# Fitting a nanobody to a DUF1127 protein

A phenylalanine juts from a helix of the target, a DUF1127 domain-containing protein from Sphingomonadaceae, and side chains of the starting nanobody gather around its ring.

The target: MKRGPLRRWRERGGRNVRLLLPFDDIMEFAFALLSLSPTELEGLGWTFADRKRLLDHFLRSGKAAQGVAPDRLGTMPIALNLPQRDVDRLQYFARRELPKAASNAGMIDRVLAALDRASHR

The starting nanobody: QLQLVESGGGLVQAGGSMRLSCAASGFTSSNIVGWHRQAPGKQRELVAKIGIRSTYYDDSVKGRFTISRDNTKNTVYLQMNSLKVEDTAVYYCAAQDLLDPDGPTYWGQGTQVTVSS

Structure prediction before any mutation:
Amino acid sequence: MKRGPLRRWRERGGRNVRLLLPFDDIMEFAFALLSLSPTELEGLGWTFADRKRLLDHFLRSGKAAQGVAPDRLGTMPIALNLPQRDVDRLQYFARRELPKAASNAGMIDRVLAALDRASHR
Amino acid sequence: QLQLVESGGGLVQAGGSMRLSCAASGFTSSNIVGWHRQAPGKQRELVAKIGIRSTYYDDSVKGRFTISRDNTKNTVYLQMNSLKVEDTAVYYCAAQDLLDPDGPTYWGQGTQVTVSS
Repeated sequence: MKRGPLRRWRERGGRNVRLLLPFDDIMEFAFALLSLSPTELEGLGWTFADRKRLLDHFLRSGKAAQGVAPDRLGTMPIALNLPQRDVDRLQYFARRELPKAASNAGMIDRVLAALDRASHR
Repeated sequence: QLQLVESGGGLVQAGGSMRLSCAASGFTSSNIVGWHRQAPGKQRELVAKIGIRSTYYDDSVKGRFTISRDNTKNTVYLQMNSLKVEDTAVYYCAAQDLLDPDGPTYWGQGTQVTVSS
């Protein structure tokens, strides 16, 4: 059986990586993704479907935490489970566009640190 | 059911300022709240929106309008400075839940802003 370069890419790109972020940071990052213009998406090489898929990682994980009391939810650590290739895409966005699109410096710093720890560079 | 009530609209001269308020029955961290406007004969358009802290502005209002959120009062504000006749519209508060993207958008009743030259 022939096992080409796609197997290696699929195995690496399909490897799941775990990120841990506060709930509020997840919401703020989702806000930033939703605020991308068509021109900004084009500059990232993303389709609307790419953005939706990336958002779904954040929203699905956030949904699982909805039963928590509102005054404790914002700082509650939430685990995201993502394919490595999606972590790499999010890191690329976060380095280029997030500082331009978001006014929350604390969130930006925490998200970049988490993505950097998760990324294979 | 999220209830939104706008206030603060009225008549103002060009170059003037006005502050709109959107009082809600309750906001959560997953709510995005925005101000939209609809001028006569135009489509309703997004003016500004706010998450927990991050903000977004339409290019036509950047530097003149400021959106803010006070969670202790469940209220979102739109401070409008350097008003132009082109800003004349009915302004609507809208809220969405990030965690329910297929869910409804909640709208207020609207408040008229009229900018005279």

That ring is target F31, and its helix also carries nonpolar F23 and M27 and acidic D24 and E28. Residues are numbered sequentially along each chain, without an antibody scheme. All structures and binding outcomes here are computed, and none has been tested experimentally.

## 1. Which way does S54T/Y56I move binding?

Predicted binding improves. In CDR2, T54 keeps serine's hydrogen bonds to target E28, while I56 takes over tyrosine's contact with target F31 and also reaches S35. Binder L98 now meets that ring too. Branched side chains may fit around it more snugly, though neither change is tested alone. Both are carried forward.

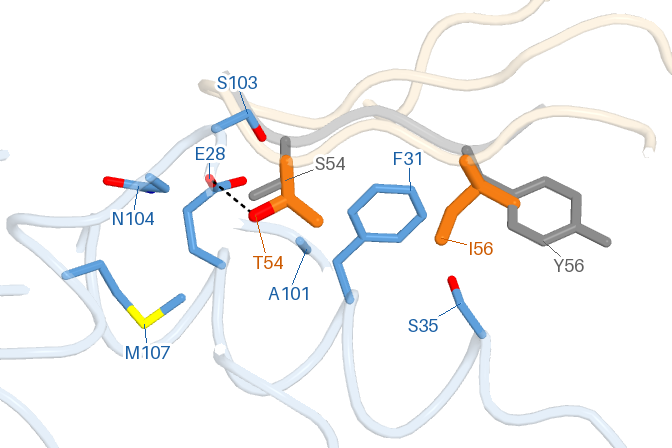
S54T/Y56I near target E28, F31 and S35, with old side chains gray, new ones orange and target residues blue. Throughout, dashed lines are the polar contacts of just the one model drawn; a bond that most other predictions lack is treated as absent in the text.

## 2. Will R53Y/L99Y engage the target more strongly?

No, far less strongly in the model. In CDR3, L99 nestles among target F23, M27, L59, G62, K63 and Q66. Tyrosine there hydrogen-bonds to the G62 backbone but loses K63 and Q66, suggesting a poorer fit. Binder Y53 trades a backbone hydrogen bond to target E28 for a bond to D25.

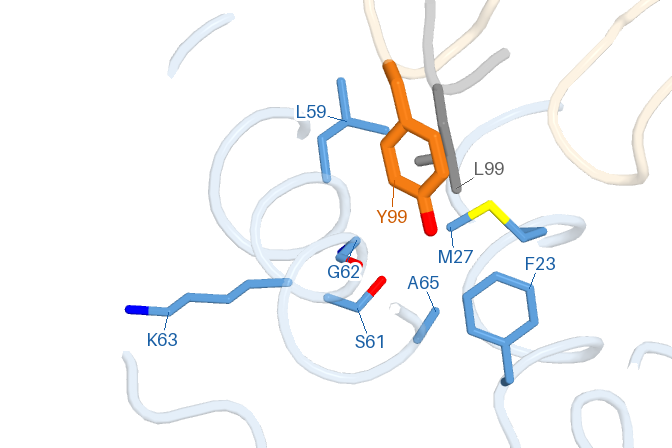
L99Y among target F23, M27, L59 and G62.

## 3. Does I52N/R53S outperform the best design so far?

No, they are predicted to perform alike. In CDR2, N52 only grazes target D24 and E28, where isoleucine rested, while S53 adds hydrogen bonds to target E28 and the S103 backbone. The new bonds may offset the lost packing. Neither change is kept.

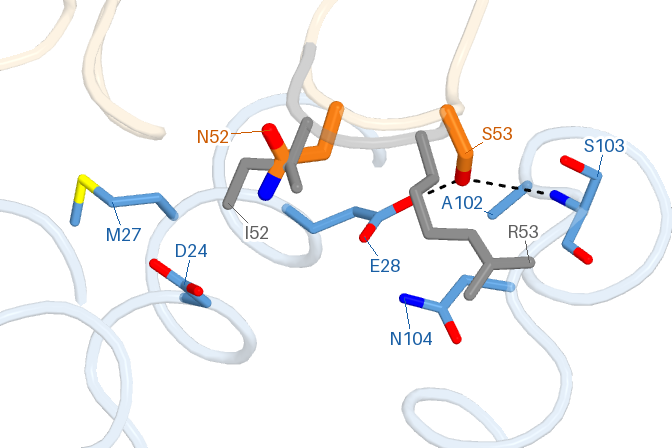
I52N/R53S beside target D24, E28 and S103.

## 4. How does binding shift, if at all, with I50L/L98V?

The prediction shifts sharply downward. Binder position 50 loses its faint touch on target F31. The shorter V98 keeps target M27 but exchanges F31 for A30 and L34, and binder S29 lets go of target F23 and D24. Leucine's reach at 98 may help seat the loops.

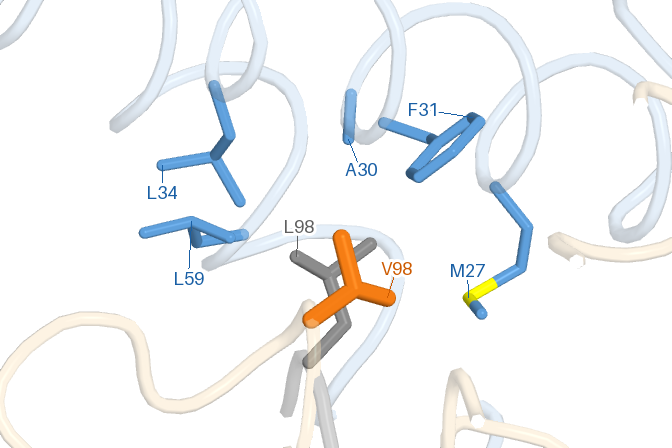
L98V near target M27, A30, F31 and L34.

## 5. Does S29Q/G51E hold on as well as before?

No, it is expected to hold far less well, and no reliable bound arrangement emerges. Glutamine lengthens the CDR1 serine that bonded to target D24. Glutamate replaces a CDR2 glycine near target E28 and F31, where a negative charge could be repelled.

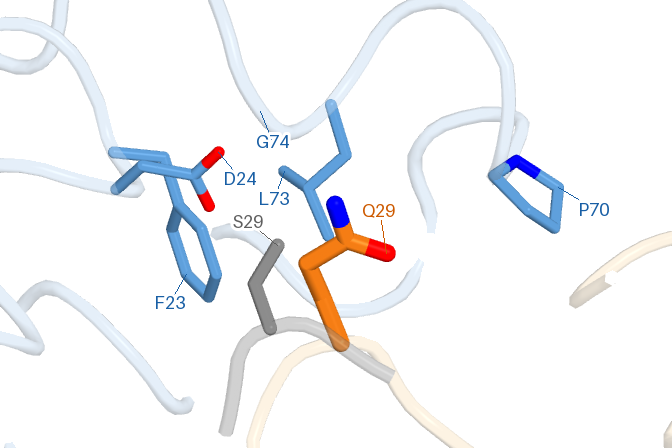
S29Q with target F23, D24 and L73.

## 6. In which direction does S29R/I32T take binding?

Predicted binding stays about level. Binder R29 forms a salt bridge with target D24 and reaches L73 and G74, while T32 still touches target F31. Threonine's smaller nonpolar surface might cancel a gain from arginine. The pair is not adopted.

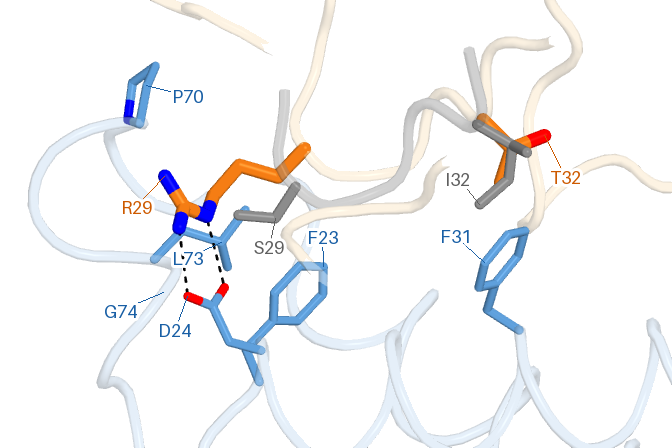
S29R/I32T near target D24, F31, L73 and G74.

## 7. Will I32L/T55N give a stronger grip?

No, the modeled grip is much weaker. Binder L32 still meets target F31, and position 55 loses only a glancing contact with target S103. However, the nanobody shifts, taking its K49 off target F31 and its S29 off target F23. That repositioning may matter more than either local difference.

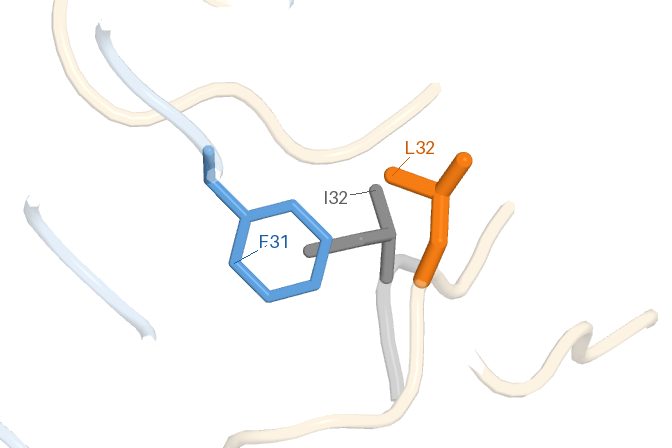
I32L beside target F31.

## 8. Does G51P/L98G beat the best design so far?

No, it is predicted to fall far short, with no dependable pose. Glycine at 98 removes the side chain that lay against target M27 and F31, while proline constrains the CDR2 backbone near target E28. Either could unsettle the interface.

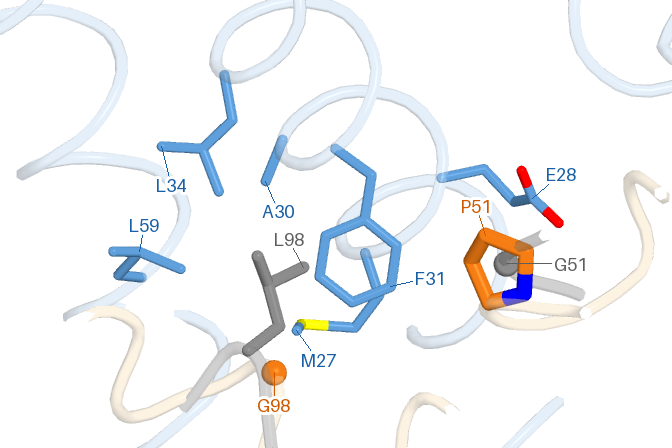
G51P/L98G with target M27, E28 and F31.

## 9. What shift, if any, comes with I52R/R53K?

There is little computed shift. Binder R52 preserves isoleucine's contacts and adds a salt bridge to target D24, while K53 bonds through its backbone to target E28 and S103. Exposed charge pairs compete with water, which may limit their value here. Neither change stays.

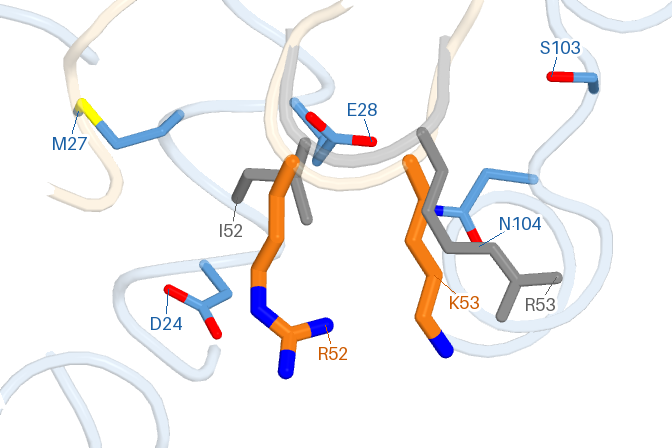
I52R/R53K near target D24, E28, S103 and N104.

## 10. Does S30G/R53N keep as good a hold?

No, the predicted hold is weaker. Glycine at binder position 30 gives up most of serine's contact with target M27. Binder N53 makes backbone bonds to target E28 and S103 but leaves N104, and binder L99 loses target F23. Thinner coverage of the nonpolar patch is a plausible cause.

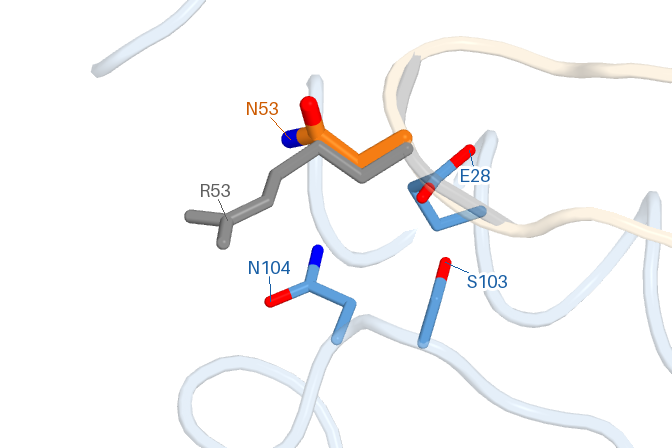
R53N beside target E28, S103 and N104.

## 11. Which way does binding go with S30R/L98F?

It deteriorates greatly in the model. Binder R30 gains a salt bridge to target D24, and F98 reaches target F23 and L59 but leaves F31. Meanwhile, binder S29 loses target F23 and D24, and binder L99 loses target M27. The larger newcomers may displace well-placed neighbors.

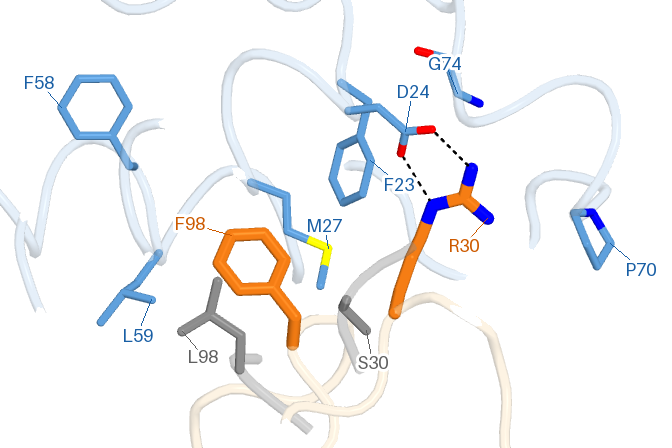
S30R/L98F among target F23, D24, M27 and L59.

## 12. Will S29F/I52V strengthen the interaction?

No, it is expected to be much weaker. Binder F29 abandons target F23 and D24 for P70, and the shorter V52 keeps target E28 but loses D24. Phenylalanine's side chain cannot replace serine's hydrogen bond, and a new salt bridge from binder R53 to target D24 apparently fails to compensate.

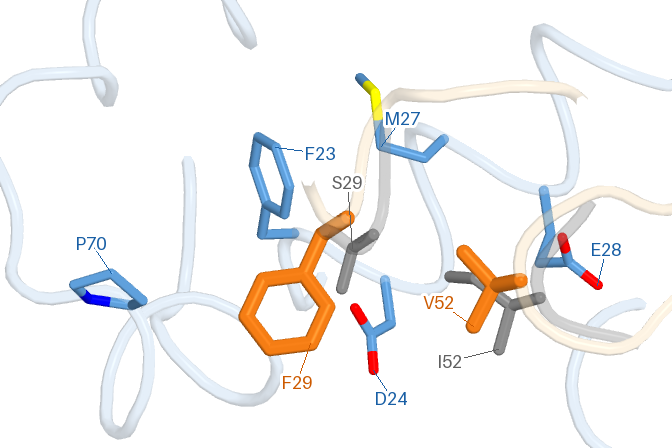
S29F/I52V near target F23, D24, E28 and P70.

## 13. Does S29T/R53N outdo the best design so far?

No, it underperforms in the prediction. Binder T29 retains the hydrogen bond to target D24 but loses F23, while binder N53 keeps target E28 and N104 and adds S103. Both variants containing R53N fare worse, though its contacts do not explain why.

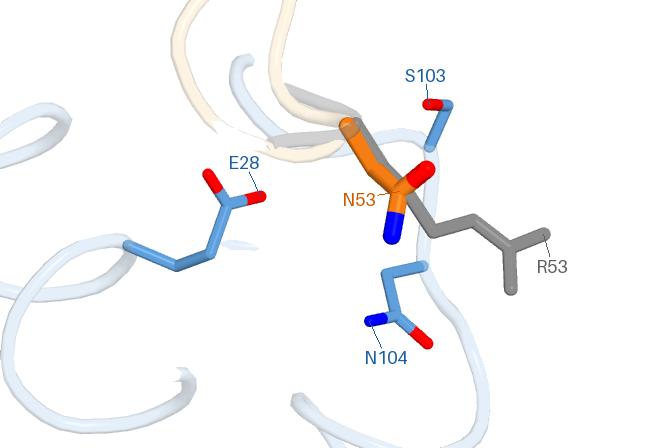
R53N with target E28, S103 and N104.

## 14. How does binding respond to G51L/R53G?

It shifts upward in the model. Where glycine barely reached the helix, binder L51 lies against target M27, E28 and F31. Binder G53 bonds to target E28 and S103 through its backbone, needing no side chain. Leucine plausibly fills a gap while glycine lets the loop adjust, but their effects cannot be separated. Both join the best design so far.

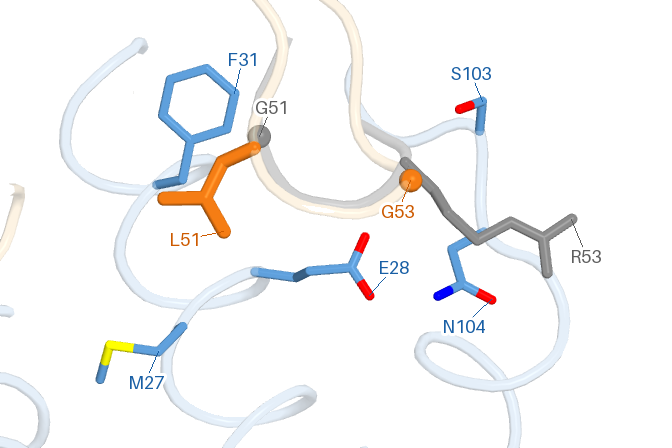
G51L/R53G near target M27, E28, F31 and S103.

## 15. Does I50F/L99A hold the target equally well?

No, its predicted hold is far poorer, and its placement is uncertain. Alanine is probably too short for leucine's niche between target F23, M27 and L59. Phenylalanine also adds bulk at binder position 50, which only skimmed target F31.

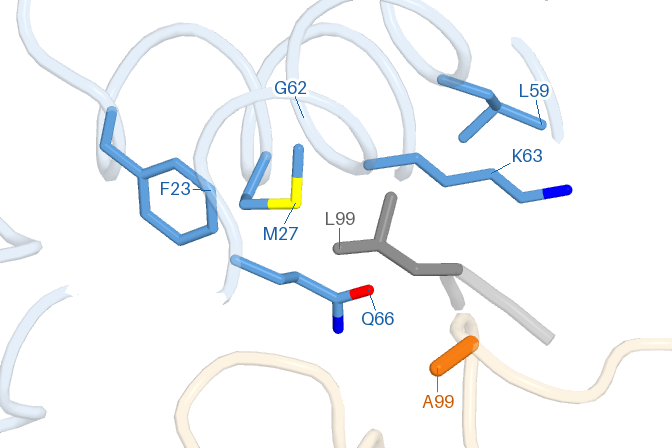
L99A near target F23, M27 and L59, with the variant laid onto the earlier design's pose.

## 16. Where does L51F/L99E take binding?

Computed binding deteriorates steeply. Binder F51 still touches target M27 and F31. Binder E99 forms a salt bridge with target K63, but of leucine's other partners retains only L59. A charge seems a poor substitute for nonpolar packing here, although the larger ring at 51 may contribute.

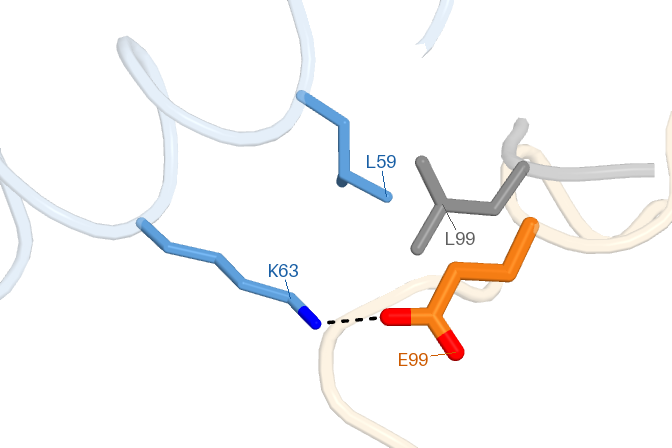
L99E beside target L59 and K63, with the old binder laid onto the new pose.

## 17. Will S29R/P101E make the nanobody bind more strongly?

Yes, more strongly by prediction. Binder R29 forms a salt bridge with target D24 and lies along F23, L73 and G74. In CDR3, where proline had no lasting contact, E101 pairs with target K52 and K63 and touches L59, despite the nearby negative charge of D56. Matching charges probably helps, but S29R made little difference alongside I32T, and neither change is isolated. Both are kept.

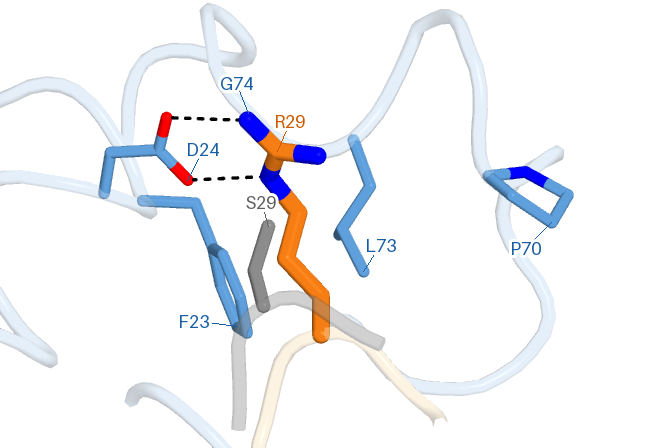
S29R among target F23, D24, L73 and G74.

## What this target wants

The best design overall carries S29R/G51L/R53G/S54T/Y56I/P101E and is predicted to bind far better than the starting nanobody.

Its sequence: QLQLVESGGGLVQAGGSMRLSCAASGFTRSNIVGWHRQAPGKQRELVAKILIGTTIYDDSVKGRFTISRDNTKNTVYLQMNSLKVEDTAVYYCAAQDLLDEDGPTYWGQGTQVTVSS

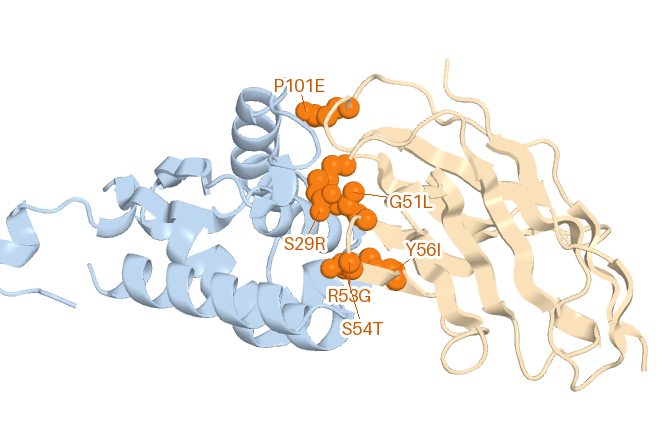
The final complex, with the target pale blue, the binder pale orange and side chains that differ from the start as orange spheres.

The predictions favor a core of medium-sized aliphatic side chains. Binder I32, L51 and I56 surround target F31, while binder L98 and L99 cover target M27 and L59, with L99 also reaching F23. Beside this core, the backbone of binder G53 and the backbone and hydroxyl of T54 hydrogen-bond to target E28. At the edges, the models favor complementary charges: arginine at binder position 29 for target D24, and glutamate at 101 for target K52 and K63.

Because every change comes paired with another, the warnings are tentative. The predictions disfavor replacing the binder's leucines at 98 and 99, changing I50, putting glutamate, proline or phenylalanine at 51, or losing the polar link from position 29 to target D24. New contacts appear to offer little when they displace the ones already holding the interface together.